# Fitting a nanobody to a PilZ domain-containing protein

How can a binder grip a surface made mostly of β-strands, where greasy side chains lie beside polar and charged ones? Covering the greasy groups is favorable, but each polar group stripped of water needs a new partner. That is the problem at this site on a PilZ domain-containing protein from *Desulfobulbus*. All structures and outcomes here are computed, and no experiment confirms them.

Target sequence: MDKRQYPRIKVRNMHIDVSDGIGACSGTVHDISRSGLCLFDLPARVGRKSASYTVVVSHGDRLFKFRVRPRWQTADRLYKRMGVEIADPPARWRDYVHALEPVARRNG

Starting nanobody: QVQLQESGGGLVQPGGSLRLSCAASGSISNFLWMGWYRQAPGKQRELVAAIFNQGSTNYADSVKGRFTISRDNAKNTVYLQMNSLKPEDTAVYYCTAIQSDGTGGYWGQGTQVTVSS

Predicted complex (target, then binder):
Amino acid sequence: MDKRQYPRIKVRNMHIDVSDGIGACSGTVHDISRSGLCLFDLPARVGRKSASYTVVVSHGDRLFKFRVRPRWQTADRLYKRMGVEIADPPARWRDYVHALEPVARRNG
Amino acid sequence: QVQLQESGGGLVQPGGSLRLSCAASGSISNFLWMGWYRQAPGKQRELVAAIFNQGSTNYADSVKGRFTISRDNAKNTVYLQMNSLKPEDTAVYYCTAIQSDGTGGYWGQGTQVTVSS
């Protein structure tokens, strides 16, 4: 595989629970790649207290667990956006995202 | 292999209460995270309540103060106490879990909760 960044795929109805070891919160997933996620609707406090977080992602009947590191974040009046890198993407996650890449999106 | 079995659903009048249970069986290690989701016909599946193994909890805004998630470690069981039920709580409720070693993505078959006068 080329070492270039993986494609980003916009998703709908994908949810995330984030734990910093002290508390937990929920958000939505805007887009995904084999190595990362872009998260919306998070409380402003997320991403400030720890170098990494444990997350659980759900989409339909699929659940994925991994650790993530914040890469960037912005906030506005209503919500926080955050880009995260997946530290060690599980094979199930990589396969799931790969199945959604270019072929499924080219006709849409 | 882990199986999740929900119970406690049913028909109840507005203002009533139900207690859902989710028992885990099979090759079980300690839970990292367990949650209750619900889905009404034609709607997205939504988080209702979740609990992490360290005890922290998360609730949907629509159920805060009315619903309580708890767990019984000895029985590998999670409970959802639902009080002050409203018609908008009508849905199929699903239990789901991730184990502490990262294995998971388990879902129960769901239990129907119907709140109607």

Each mutant is made from the running best, initially the starting nanobody, and compared with it. CDR1, CDR2 and CDR3 are the nanobody's binding loops, and residues belong to the nanobody unless marked as the target's.

1. What does A50R, which puts a long, positive side chain in CDR2, do? Prediction: The swap is predicted to weaken binding. Neither the starting design nor the mutant settles into a reliable pose, so the comparison is uncertain and no contacts explain it. The starting design remains the running best.

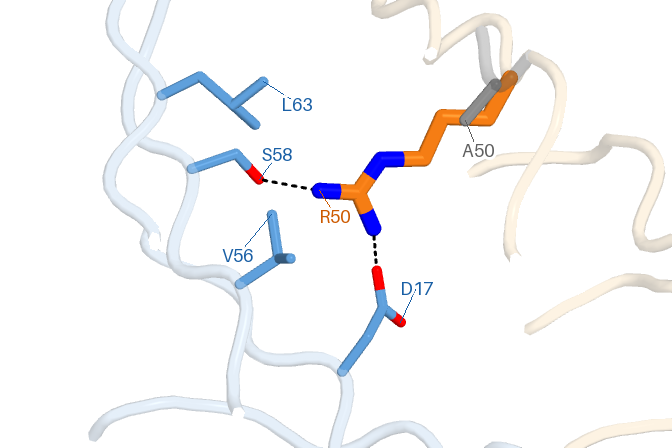
A50R near target D17, V56, S58 and L63, with the old binder laid onto the new pose (old side chain gray, new one orange, target residues blue). In every panel, a dashed line is a polar contact in that particular model; some don't hold up in repeat predictions, and the text doesn't count them.

2. What happens with L32F in CDR1 and G104A in CDR3? Prediction: The modelled interaction gets much stronger, and a well-defined pose appears. F32 rests against target T54, V56 and K65, while A104 touches target R92 on a helix. A flat ring plausibly suits the patch formed by threonine, valine and lysine's hydrocarbon stem, although the two swaps cannot be credited separately. Both are carried forward.

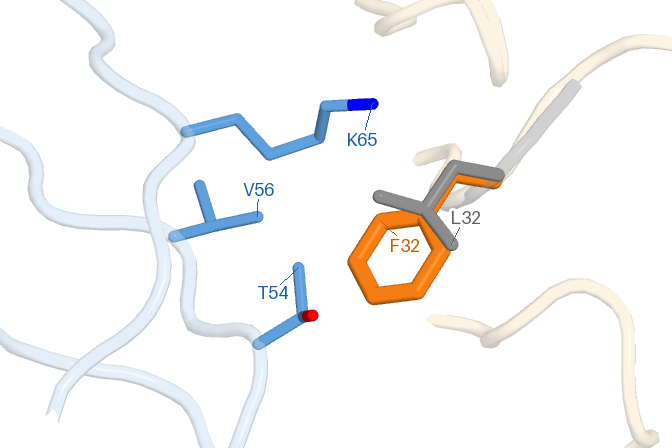
L32F with target T54, V56 and K65.

3. How does the design respond to F52S in CDR2 with G102L in CDR3? Prediction: Predicted binding is greatly reduced. In the running best, F52 covers target D17, V18, S19 and A24, and the G102 backbone hydrogen-bonds to target K65. The mutant has no dependable pose. Serine may leave that surface uncovered, or leucine may restrict a flexible turn. Neither swap is kept.

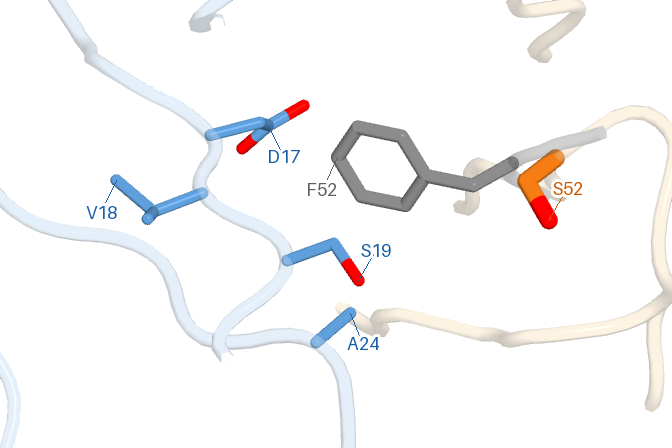
F52S laid onto the earlier pose, with target D17, V18, S19 and A24.

4. What comes of pairing F32R in CDR1 with S100L in CDR3? Prediction: This is a far poorer predicted binder, and it is dropped. Beforehand, F32 lies on target T54, V56 and K65, and the S100 backbone bonds to that same lysine. Afterward, the nanobody cannot be placed with confidence. Arginine would put positive charge beside the lysine, a possible cause, though leucine may contribute.

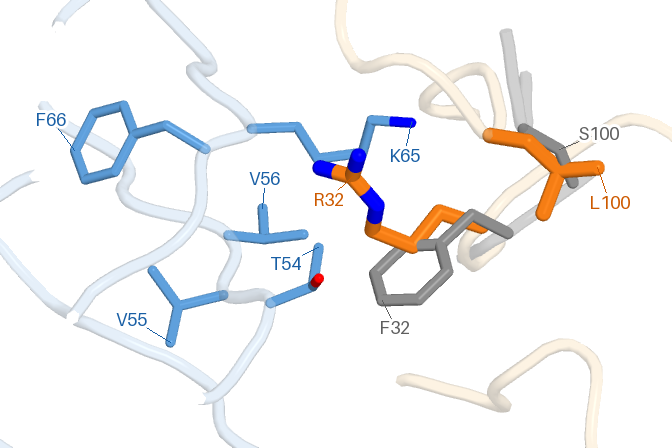
F32R and S100L laid onto the earlier pose, with target T54, V56, K65 and F66.

5. What if CDR2 takes both F52T and T57M? Prediction: The modelled interaction gets much weaker, and the running best stands. T57 only grazes target A24, whereas F52 spreads across target D17, V18, S19 and A24. The mutant offers no reliable pose to inspect. As with serine in mutant 3, a small polar side chain may be unable to replace the ring, but neither mutant isolates that swap.

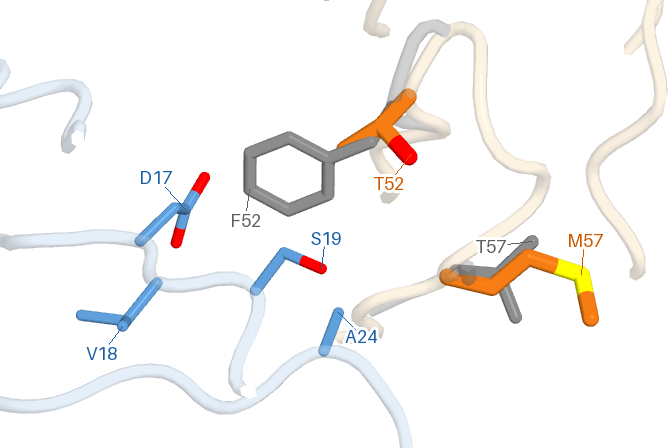
F52T and T57M laid onto the earlier pose, with target D17, V18, S19 and A24.

6. How does N58G in CDR2 fare alongside S100L? Prediction: Predicted binding is reduced, so neither swap stays. N58 hydrogen-bonds to target D17 and S26 and lies along target A24, C25 and S26; glycine merely brushes that strand. L100 retains the backbone bond to target K65, but Q99 and G102 lose theirs, and I98 shifts from target V56 to target F64. Because a pose survives with L100 here, F32R looks the likelier disruptor in mutant 4.

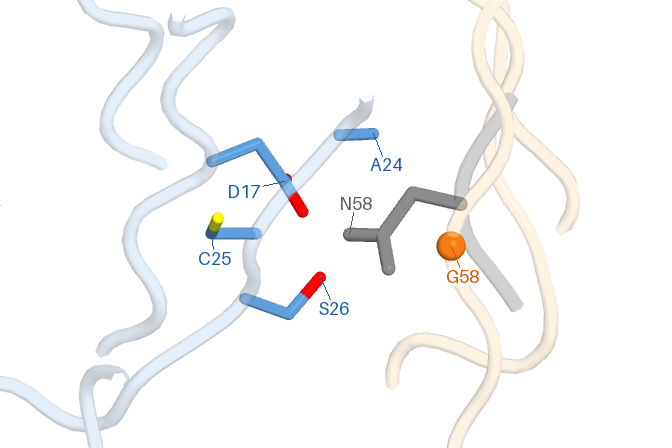
N58G with target D17, A24, C25 and S26.

7. What do two serines, F32S in CDR1 and T103S in CDR3, bring? Prediction: They are predicted to weaken binding sharply and are discarded. S32 still touches target K65 but no longer reaches target T54 or V56. T103 makes backbone hydrogen bonds to target K65 and R92, while S103 only skims the arginine. Elsewhere, F52 loses target V18, S56 loses target A24, and Q99 loses its bond to target K65, suggesting a broadly loosened fit.

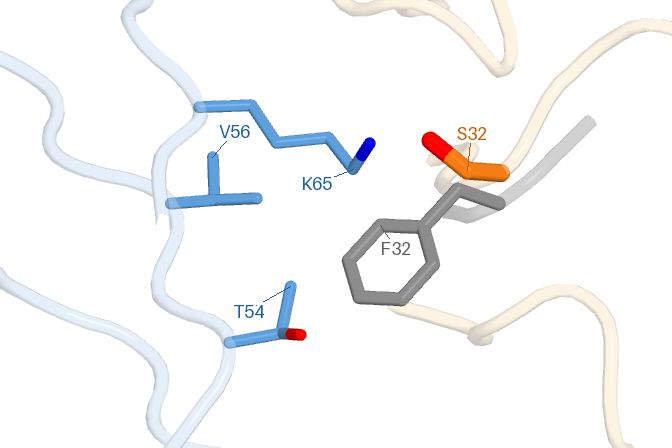
F32S with target T54, V56 and K65.

8. What is the effect of a smaller aromatic ring in CDR1, W33F? Prediction: Predicted binding is improved. W33 hydrogen-bonds to target D17 and contacts target V56 and L63; F33 keeps only the valine contact. Meanwhile S56 gains a hydrogen bond to target S19 and T103 meets target P90, although Y37 and Q99 lose bonds to target S58 and K65, respectively. Local contacts do not explain the gain, but the smaller ring may let the loops seat better. F33 joins the running best.

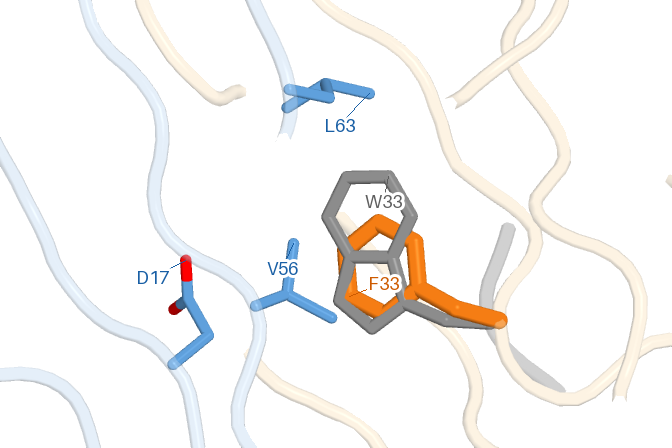
W33F with target D17, V56 and L63.

9. Where do F32L in CDR1 and N58E in CDR2 lead? Prediction: The mutant is a much poorer predicted binder, with no trustworthy pose, and is set aside. Leucine removes the ring that lies on target T54, V56 and K65. Glutamate replaces a neutral amide bonded to target D17, S26 and the C25 backbone, and might be repelled by the aspartate. Either change could be responsible.

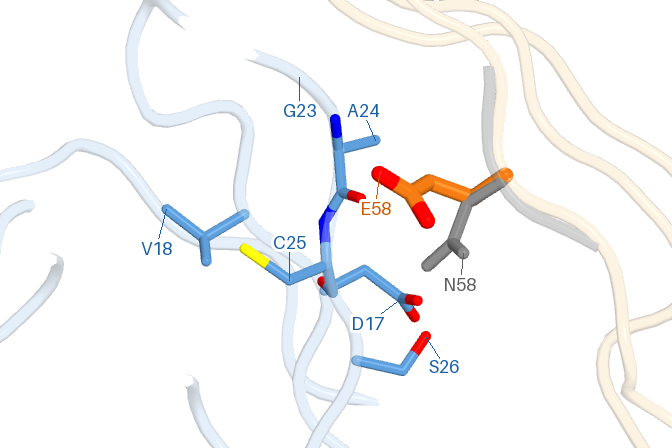
N58E laid onto the earlier pose, with target D17, A24, C25 and S26.

10. How does T103I, which makes a CDR3 side chain wholly hydrocarbon, play out? Prediction: The modelled interaction gets weaker. The main-chain hydrogen bond with target K65 survives, but the contact with target P90 disappears. Threonine's compact shape or its hydroxyl seems to suit this spot better than extra hydrophobic bulk, and T103 stays.

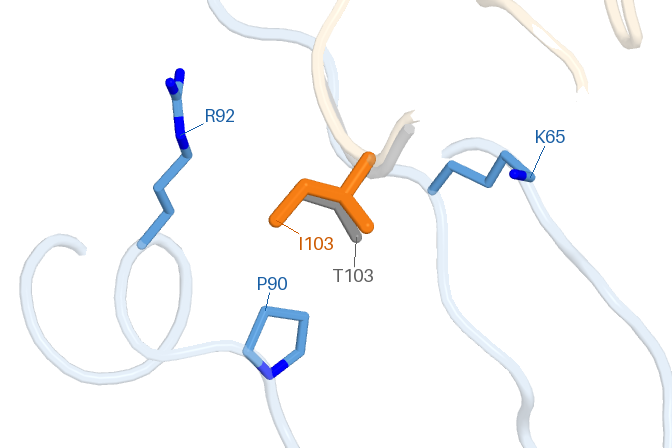
T103I with target K65, P90 and R92.

11. What follows from the adjacent CDR2 swaps S56K and T57P? Prediction: Predicted binding is greatly reduced, and both are dropped. S56 hydrogen-bonds to target S19 and nestles against target G23; K56 instead makes a backbone-to-backbone bond with target A24. Position 57 hardly touches that alanine before or after, and Q99 regains its bond to target K65. Losing the small hydroxyl side chain, or stiffening the loop with proline, may outweigh the new bonds.

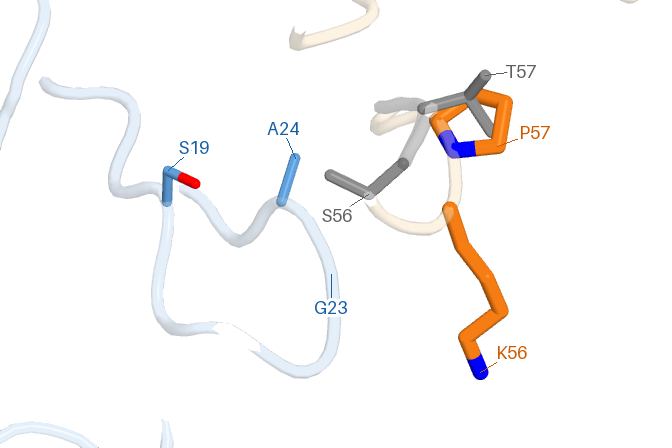
S56K and T57P with target S19, G23 and A24.

12. What about Q54D in CDR2 with G105P in CDR3? Prediction: The pair is predicted to strengthen binding. Q54 has no lasting target contact, whereas the shorter D54 hydrogen-bonds to target S19. G105 scarcely reaches target L63, whereas the P105 ring sits against it. Q99 also recovers its backbone bond to target K65. An acceptor for a hydroxyl and hydrocarbon for a leucine are both sensible matches, though their shares are unknown. Both swaps are carried forward.

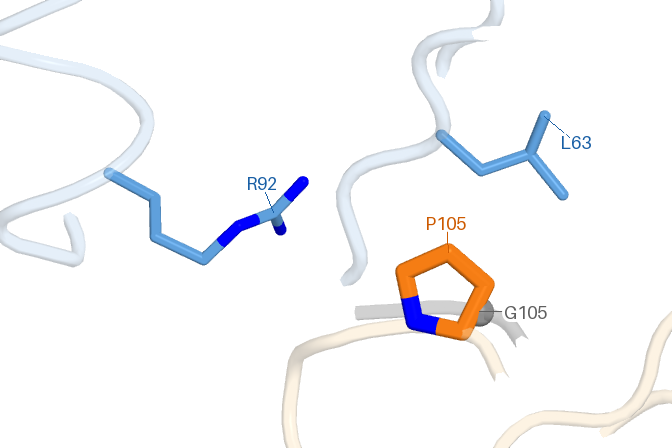
G105P with target L63 and R92.

13. How do D54E in CDR2 and D101R in CDR3 affect the design? Prediction: The modelled interaction gets far weaker, and the pose becomes uncertain. Glutamate keeps the charge of D54 but may be too long for its bond to target S19. D101 only brushes target K65, yet reversing its charge could turn attraction into repulsion. The running best is unchanged.

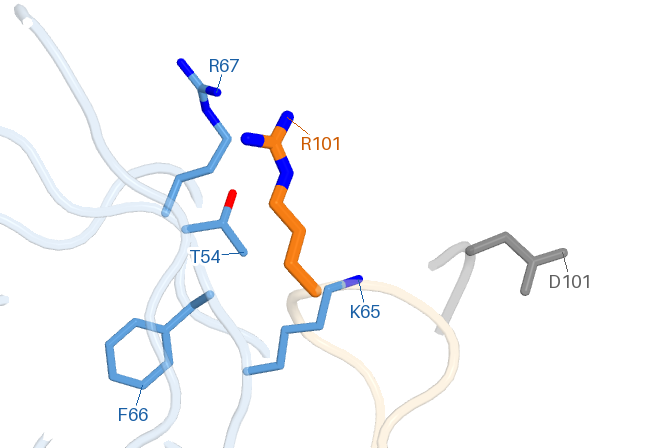
D101R laid onto the earlier pose, with target T54, K65, F66 and R67.

14. What results from F32D in CDR1 together with D54K in CDR2? Prediction: This is a far poorer predicted binder and is not kept. D32 forms a salt bridge with target K65 but gives up target T54 and V56. K54 loses the bond to target S19 and just grazes target G21. T103 gains a backbone bond to target R92, while T96 leaves target L63. The new ion pair apparently cannot repay the lost packing and hydrogen bonding.

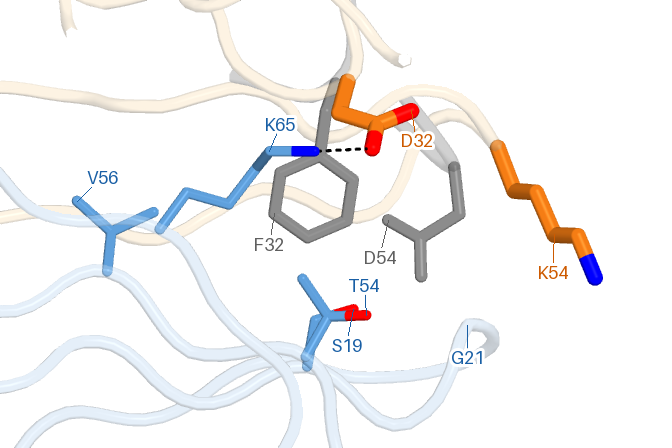
F32D and D54K with target S19, G21, T54, V56 and K65.

15. What if F33P in CDR1 accompanies T96V in CDR3? Prediction: The swaps are predicted to weaken binding greatly, so both are left behind. F33 leans on target V56 and T96 on target L63 in the running best, but the mutant finds no convincing pose. Valine is close to threonine in shape, while proline removes an aromatic ring and constrains the backbone. That makes F33P the likelier cause, without proving it.

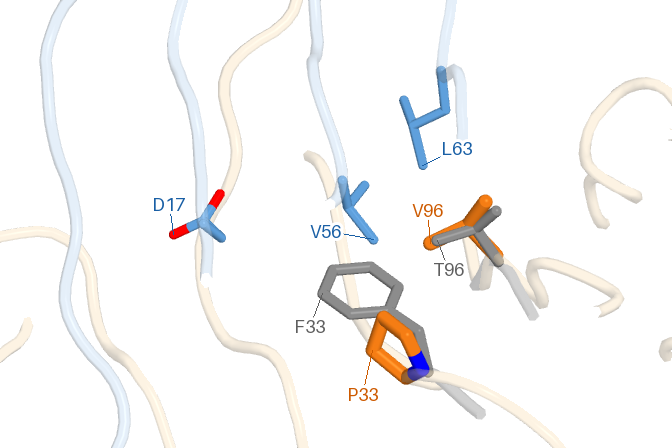
F33P and T96V laid onto the earlier pose, with target D17, V56 and L63.

16. What does a positive charge in CDR3, from Q99R, do? Prediction: Predicted binding is essentially unchanged. Q99 bonds to target K65 through its backbone, while R99 makes only glancing contact there. This bond comes and goes in better and poorer mutants alike, so it probably contributes little. The running best keeps Q99.

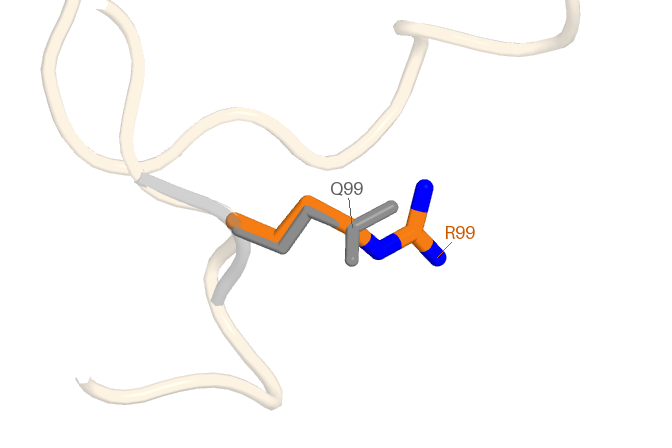
Q99R, with no target residue close enough to be drawn.

17. How does N58Y in CDR2 combine with G102D in CDR3? Prediction: Predicted binding is reduced, and neither swap is adopted. Tyrosine rests on target S26 but loses asparagine's hydrogen bonds to target D17, S26 and the C25 backbone. D102 preserves the backbone bond to target K65, although Q99 loses its own and framework residue W107 parts from target D61. The missing amide bonds are a plausible cause, but G102D may share the blame.

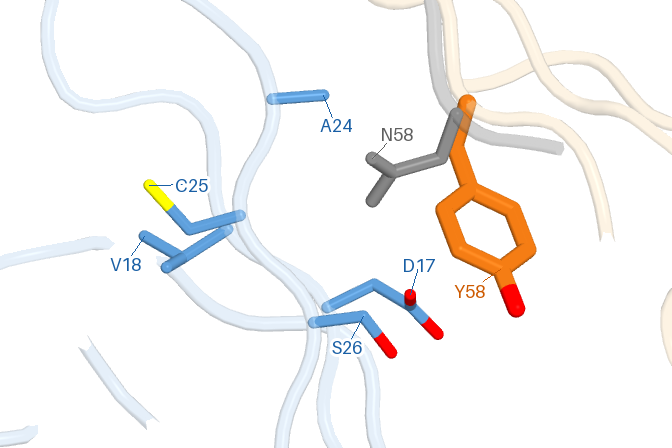
N58Y with target D17, A24, C25 and S26.

The overall best is mutant 12, which carries L32F, W33F, Q54D, G104A and G105P. It is a far better predicted binder than the starting nanobody, with a confidently modelled interface.

Final sequence: QVQLQESGGGLVQPGGSLRLSCAASGSISNFFFMGWYRQAPGKQRELVAAIFNDGSTNYADSVKGRFTISRDNAKNTVYLQMNSLKPEDTAVYYCTAIQSDGTAPYWGQGTQVTVSS

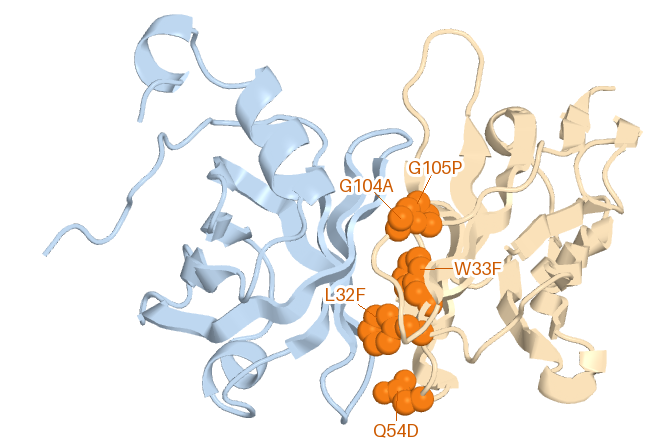
The whole final complex, with the target pale blue, the binder pale orange and the side chains that differ from the start as orange spheres.

What does this target want from a binder? The predictions favor aromatic cover for its strands: F32 on target T54, V56 and K65, and F52 across target D17, V18, S19 and A24. At position 33, they prefer phenylalanine to tryptophan. Around target L63, the favored design gathers T96, I98 and P105 with framework residues Y37 and W107.

For the polar patch, the predictions favor short hydrogen-bonding side chains: D54 and S56 for target S19, and N58 for target D17, C25 and S26. CDR3 holds target K65 largely through backbone bonds, with threonine preferred to isoleucine at 103 and a small alanine at 104 against target R92.

The predictions argue against removing the rings at 32, 33 or 52, lengthening the side chains at 54 or 56, replacing the amide at 58, or trading packing for a salt bridge. Most of these preferences are inferred from paired swaps, so they are less certain than those that W33F and T103I show on their own.